# Mutations in a nanobody designed against a DUF4873 protein

The target was a DUF4873 domain-containing protein from Actinomycetes.

Target sequence: MTGHDQHDEDGYTGPAKLLLGDSELDVEVELRGHFQPIDGYYHWYGRVRADERVSEAAAGKKQPVEIHTPQGKARGELSDPDPWDRYRITGTSTPPFQVPTTLDQVAG

Starting nanobody, numbered sequentially along the chain: QVQLVESGGGLVQPRGSLRLSCAASGFTGIPVLTSWYRQAPGKEREMVSTIWSRSGRANYSDSVKGRFTISRDNAKNTVYLHMNSLKPEDTAVYYCNAEQGFYEPWGQGTQVTVSS

Co-folded model of the target and the binder:
């Protein structure tokens, strides 16, 4: 049992397909998300595990991407590699993973 | 408002130890990643260590690997940097940073000085 049981569960960790330019790359990701009341959008974000193919294709620039997980797909933006070549990926609206509805489907 | 507050810096002798804290408040959700950076006089800011909130996985720069340990206390929403075997080249202002959606707040920094 966690100390904060809700919304810590939104996200996805595991394999994904990253569509970057003309490349389709099988990568590993760790993603989170939450609904932001101030702007009214769902925000999802995280990092792509270090992968030389991603670094070569992105060339250190912000790139539009599409990401597919077993739970869904979404468009986003790839940017801001860290010194371990983990690229940041972000987006809004529908995430590339399933999100329980707070009113109807949250098991607690 | 989203805030990060660093603490725990100070003056320490070589081979000494120090624990830095980065306390977070005001976040809507849990950050994906919390990082420690440092900037020594006359040098570029460099990333020191990172920790994932969900998995707990950590990374370290080569210059600190084996000497520093990053950890997270979810109940206190605080990230720690345990610094051991300190060297004069570790002298810097240390900053923490967190990633959550569009927000990437920084702390004000805490000075670490390792005397020779």
């Amino acid at each position: 049992m966690t100390g904060h049981d809700q919304h810590d569960e939104d996200g996805y960790t595991g394999p994904a397909k990253l569509l970057l330019g003309d490349s389709e790359l099988d990568v590993e990701v760790e993603l989170r998300g939450h609904f932001q009341p101030i702007d009214g959008y769902y925000h999802w974000y995280g990092r792509v595990r270090a992968d030389e193919r991603v670094s070569e294709a992105a060339a250190g620039k912000k790139q539009p991407v599409e990401i597919h997980t077993p739970q869904g797909k979404a468009r986003g933006e790839l940017s801001d590699p860290d010194p371990w070549d983990r690229y940041r990926i972000t987006g809004t609206s529908t995430p590339p993973f399933q999100v329980p509805t707070t009113l109807d489907q949250v098991a607690g | 408002q989203v805030q990060l507050v660093e603490s725990g810096g100070g003056l320490v002798q070589p081979r000494g130890s120090l624990r830095l804290s980065c306390a977070a408040s005001g976040f809507t959700g849990i950050p994906v990643l919390t990082s420690w950076y440092r900037q020594a006089p006359g040098k570029e800011r460099e990333m020191v260590s990172t920790i994932w909130s969900r998995s707990g996985r950590a990374n370290y720069s080569d210059s600190v690997k084996g000497r520093f340990t990053i950890s997270r206390d979810n109940a206190k929403n605080t990230v720690y940097l345990h610094m051991n075997s300190l060297k004069p080249e570790d002298t810097a202002v240390y900053y923490c940073n967190a990633e959550q959606g569009f927000y990437e707040p920084w702390g004000q920094g805490t000075q670490v000085t390792v005397s020779s």

All structures and binding effects described here were predicted by computation rather than measured in a laboratory.

## The three binding loops

The S55H variant was set against the starting design, and its predicted binding was superior. The binder's S55, in CDR2, had donated a hydrogen bond to target E30, whereas histidine only grazed target E30 and T13. Binder T28 also lost its packing against target H34, and binder E104 its packing against target R88. These changes did not explain the gain, but S55H was carried forward as the best design so far.

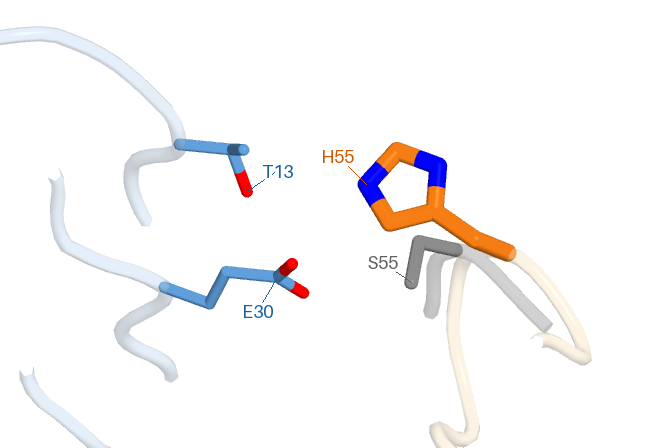
S55H beside target T13 and E30, with the old side chain in gray, the new one in orange and target residues in blue. Only one of the repeated predictions is pictured each time, with dashes for its possible hydrogen bonds; the discussion ignores those that don't recur across predictions.

Introducing Y103D lowered predicted binding sharply. The binder's Y103, in CDR3, had made no consistent contact with the target, yet with aspartate the complex could not be modelled with confidence. No lost contact accounted for this, although the aromatic ring may have helped to shape the loop.

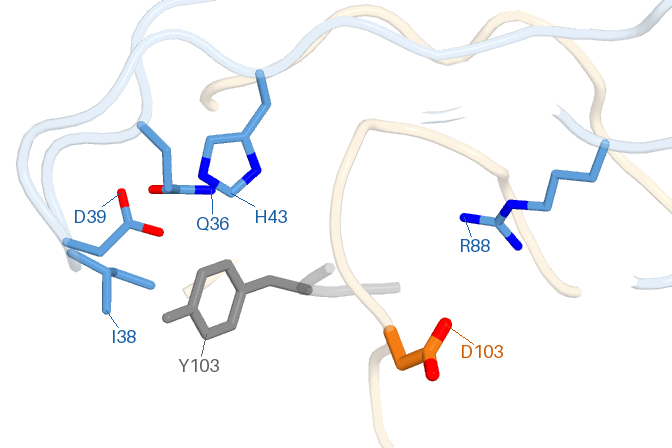
Y103D, superposed on the earlier pose, with target Q36, I38, D39, H43 and R88.

Against the best design so far, R54Y likely lost on binding by a wide margin. The binder's R54, in CDR2, lay close to target R32, so removing its positive charge might have seemed helpful. The tyrosine variant nevertheless had no reliable docked position, which suggested that arginine supplied something that outweighed the repulsion.

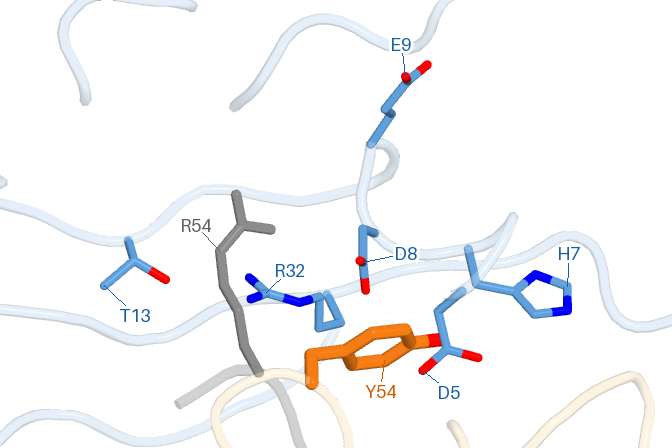
R54Y with target D5, H7, D8, E9, T13 and R32.

The G101Q variant proved far inferior in predicted binding. In CDR3, the backbone of binder G101 had formed a hydrogen bond with target R88, and after the mutation the binding mode became uncertain. Glycine permits close approaches and backbone angles that other residues resist, and this bond may have depended on either.

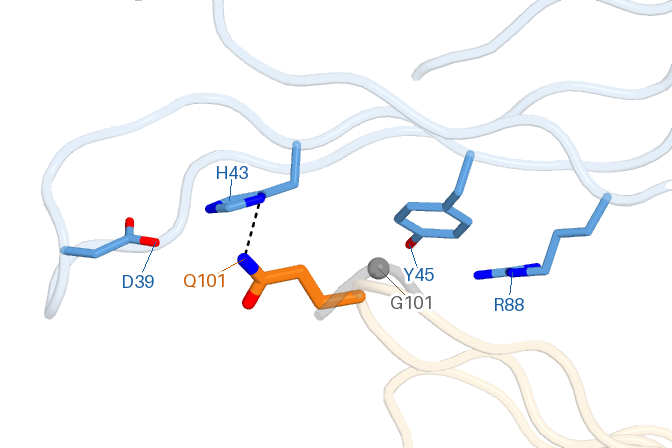
G101Q with target D39, H43, Y45 and R88.

Introducing G29S greatly reduced predicted binding. Binder G29, in CDR1, had only brushed target H34, but even a small serine left the nanobody without a dependable placement. So light a contact suggested that glycine mattered more for the shape of the loop than for any direct interaction.

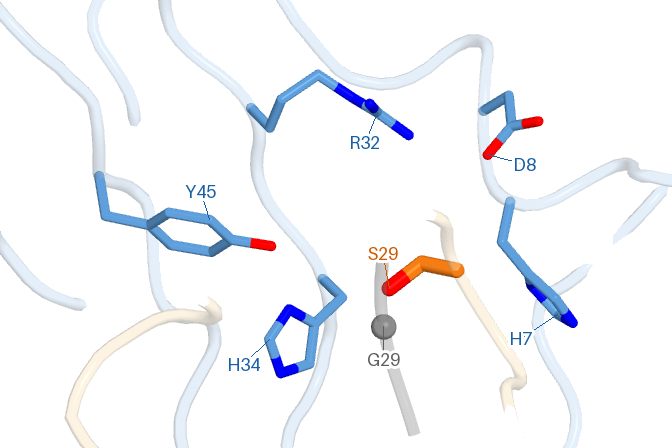
G29S with target H7, D8, R32, H34 and Y45.

R54N likely lost heavily on binding to the best design so far. Like tyrosine, asparagine removed the binder's positive charge near target R32 and yielded no convincing complex. With both a large aromatic and a small polar replacement faring poorly, the reach or charge of arginine appeared to matter, perhaps because this part of the target was rich in acidic residues.

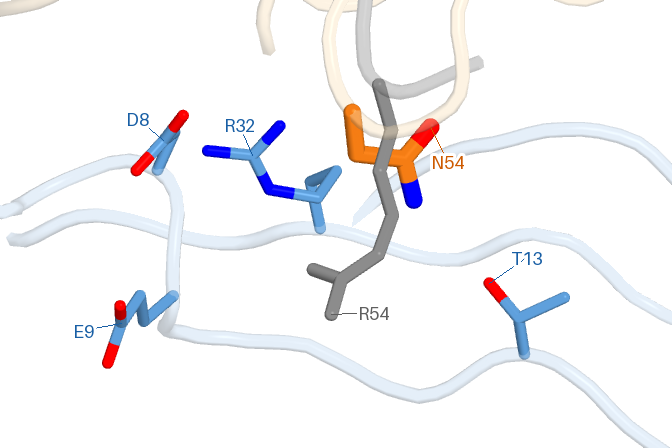
R54N with target D8, E9, T13 and R32.

## CDR3 and the target's strands

When the Q100K variant was compared with the best design so far, its predicted binding was much weaker. Binder Q100 had rested against target H34 and Y45, and with lysine no trustworthy arrangement emerged. A neutral amide may have suited these rings better than a positive charge, particularly on a face that already carried several arginines.

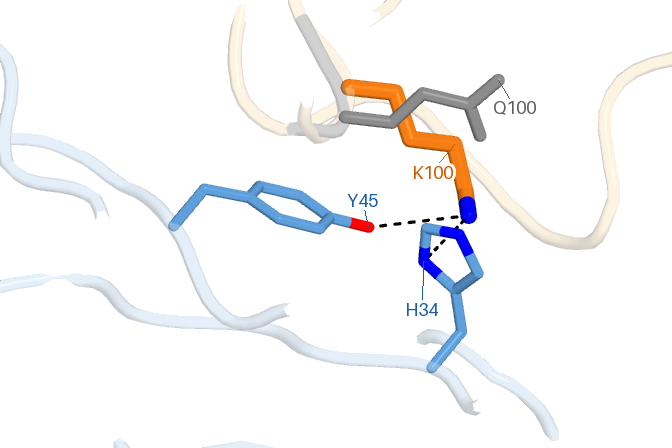
Q100K with target H34 and Y45.

Introducing Q100P also caused a large fall in predicted binding, and the position of the nanobody was left unresolved. Proline lacked glutamine's reach toward target H34 and Y45 and would have constrained the CDR3 backbone. Because it was uncharged, added charge could not be the whole explanation at this position, and the fit of glutamine itself seemed important.

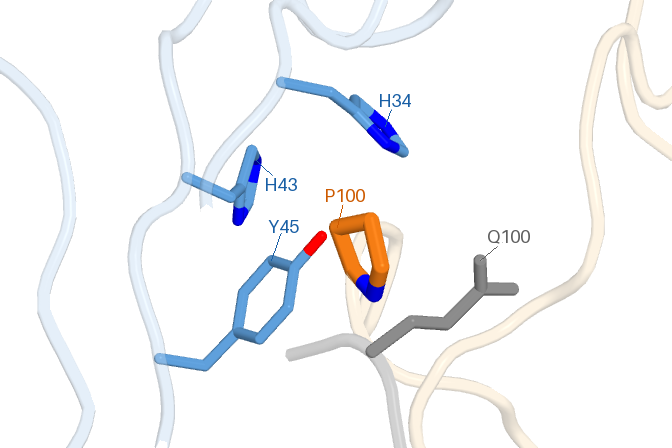
Q100P with target H34, H43 and Y45.

E99R likely lost on binding, again by a large margin. Binder E99 had formed a salt bridge with target R47, and the arginine variant could not be docked with any certainty. Reversing the charge presumably turned an attraction into a repulsion, with target R88 also nearby.

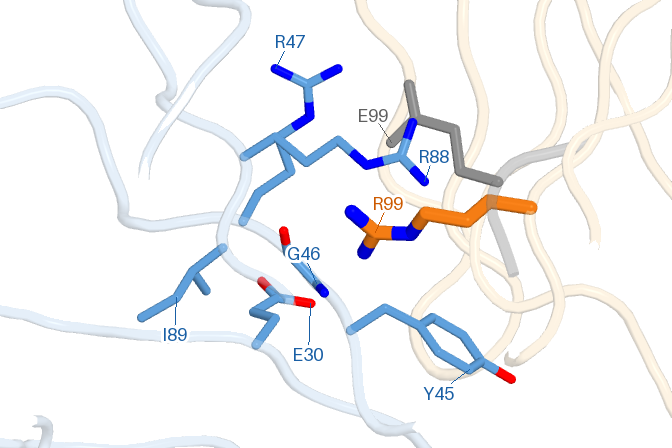
E99R, superposed on the earlier pose, with target E30, Y45, G46, R47, R88 and I89.

The F102Q variant was set against the best design so far and showed superior predicted binding. Binder F102 had lain against target H43 and T92, of which glutamine retained only H43. The neighbouring binder Y103 began to pack against target D39, while binder Q100 lost touch with target H34. A flexible polar side chain may have let CDR3 settle more favourably on this polar surface. The best design so far now carried both S55H and F102Q.

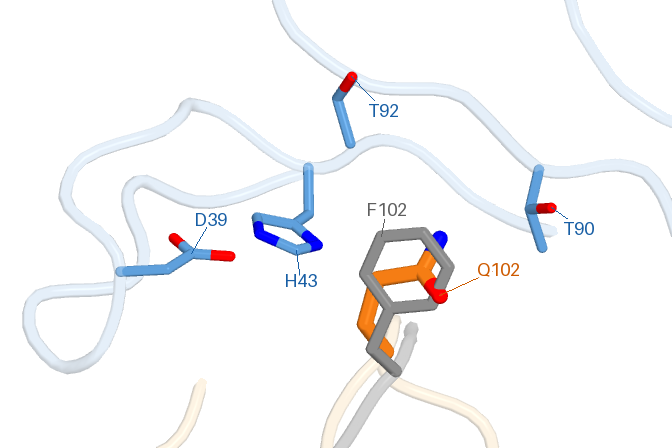
F102Q with target D39, H43, T90 and T92.

## CDR2, CDR1 and the target's arginines

Introducing N59D lowered predicted binding severely. Binder N59, in CDR2, had leaned against target W84 and hydrogen bonded to target R86. Aspartate is similar in size and could in principle pair with arginine, yet no credible complex was obtained. The cost of burying a charge beside the tryptophan may have exceeded any attraction.

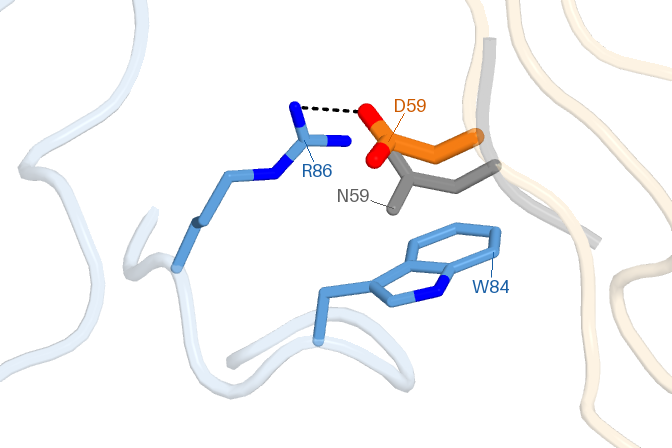
N59D with target W84 and R86.

Against the best design so far, S53D likely fell far short on binding. Binder S53, in CDR2, had made only marginal contact with target R32. Although aspartate offered that arginine an opposite charge, the variant's orientation on the target was poorly defined, so a nearby complementary charge was apparently not enough.

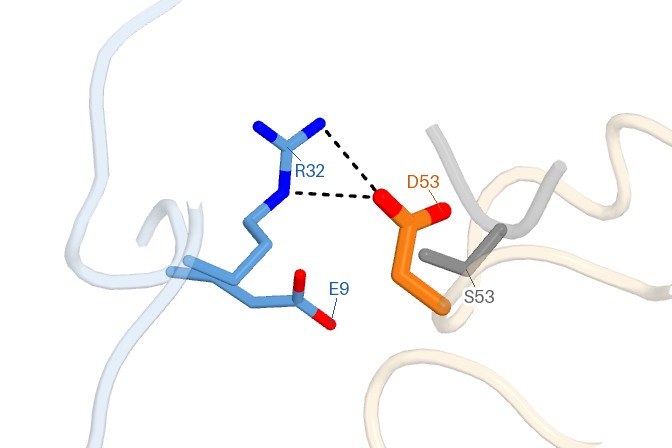
S53D with target E9 and R32.

The L33F variant was found to be far inferior in predicted binding. Binder L33, in CDR1, had lightly touched target R47, D82 and R86, and phenylalanine gave no well-defined complex. The larger, rigid ring may have crowded these charged side chains, including the two arginines that other binder residues engaged.

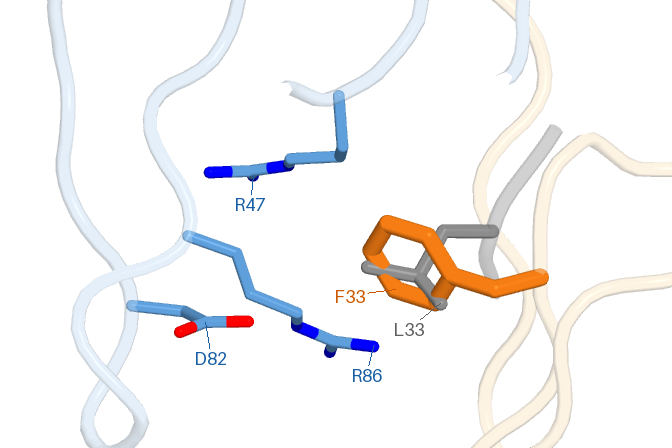
L33F with target R47, D82 and R86.

Introducing S53Q weakened predicted binding greatly. Glutamine, like aspartate, replaced the binder serine's slight contact with target R32 and left the docking in doubt. Since one replacement was charged and the other neutral, the simplest inference was that this position in CDR2 needed a small side chain.

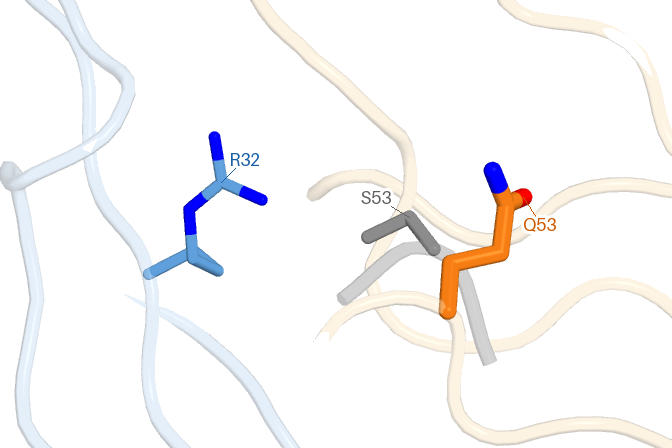
S53Q with target R32.

## Around target Y45 and E30

Q100R likely lost to the best design so far on binding, and by a long way. Here the complex remained interpretable, and arginine packed against target Y45 as the binder's glutamine had done. Binder Y103, however, lost the contacts it had by then with target Q36, I38 and D39. Together with the lysine and proline variants, this suggested that Q100 helped to position CDR3, a role that touching Y45 did not alone fulfil.

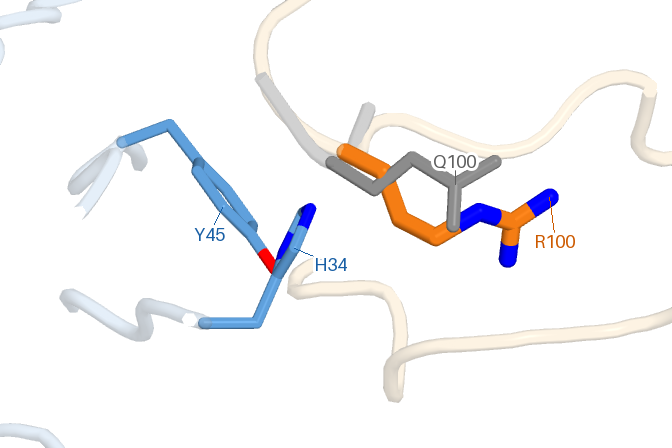
Q100R with target H34 and Y45.

The V32E variant was tested next, and its predicted binding was much poorer. Binder V32, in CDR1, had nestled among target E30, R32, Y45 and G46, whereas the glutamate variant found no secure placement. A compact hydrophobic group probably suited this close-fitting site, where a longer, charged one risked both burial and repulsion from target E30.

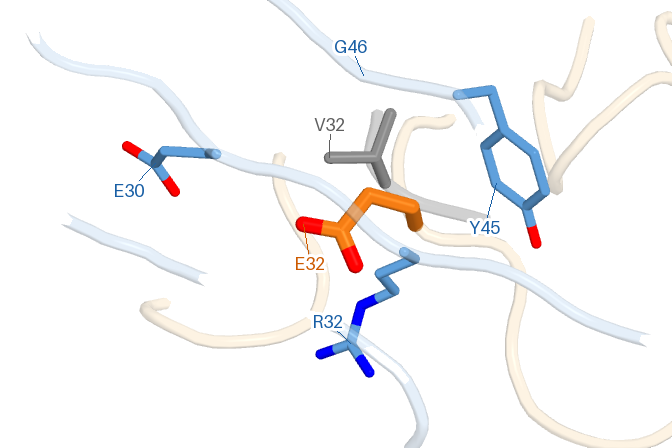
V32E, superposed on the earlier pose, with target E30, R32, Y45 and G46.

Introducing H55S, which restored the original serine, raised predicted binding substantially. In the design carrying F102Q, binder H55 had hydrogen bonded to target E30. Serine did so too and added a backbone hydrogen bond to the same residue. Binder R54 gained packing against target G11 and a hydrogen bond to its backbone, and binder T28 returned to target H34. These gains came despite binder Q102 leaving target H43 and binder Y103 leaving target Q36 and I38.

The smaller residue may have allowed CDR2 to sit closer to the target, and H55S was retained. Histidine had been favoured when the binder still carried F102, so the preference at position 55 appeared to depend on the rest of the design.

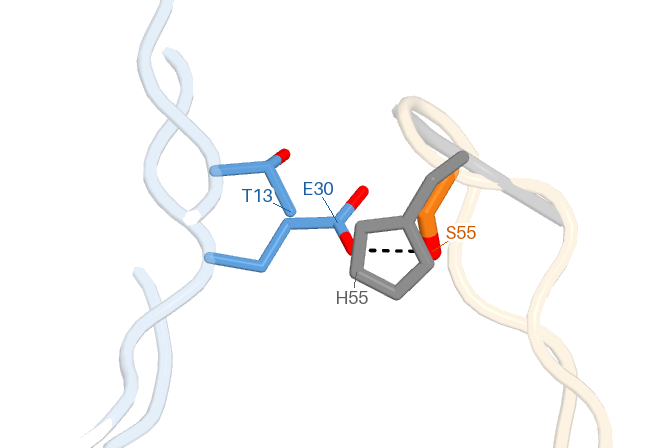
H55S, with the earlier binder superposed on the new pose, beside target T13 and E30.

## The interface as a whole

The best design overall had this sequence: QVQLVESGGGLVQPRGSLRLSCAASGFTGIPVLTSWYRQAPGKEREMVSTIWSRSGRANYSDSVKGRFTISRDNAKNTVYLHMNSLKPEDTAVYYCNAEQGQYEPWGQGTQVTVSS

With position 55 restored, it differed from the starting nanobody only by F102Q. Its predicted binding was nonetheless far better, and its interface was modelled with confidence. In this complex, binder Q102 formed a hydrogen bond with target R88, which phenylalanine's side chain could not have done.

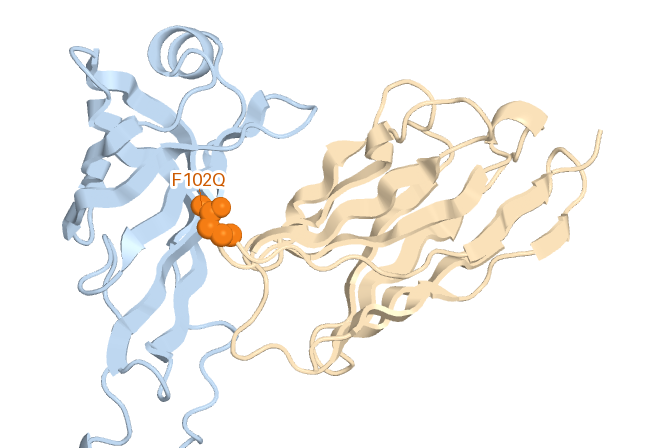
The whole final complex, with the target in pale blue, the binder in pale orange and the side chain that differs from the start as orange spheres.

The predictions favoured a CDR3 that met target R47 and R88 with acidic and polar groups. Binder E99 and E104 formed salt bridges with both arginines, while Q102 and the G101 backbone hydrogen bonded to R88. Target H34 and Y45 were best served by glutamine at binder position 100, and the site around target R32, Y45 and G46 by the compact, hydrophobic V32.

In CDR2, the models preferred a small S53, a long, basic R54 reaching target G11 and T13, and, alongside Q102, a serine at position 55 bonded to target E30. The neutral binder residues T50 and N59 engaged target W84 and R86. Binder W52 covered target E30, R47 and R86, and framework M47 lay against target D82, P83 and W84, although T50, W52 and M47 were never varied.

The predictions disfavoured positive charge at binder positions 99 and 100, proline at 100, and added bulk at 29, 33, 53 and 101. They also argued against acidic residues at binder positions 32, 53, 59 and 103, even with a target arginine nearby. Residues that made little direct contact, such as binder G29, S53 and Y103, were best left in place.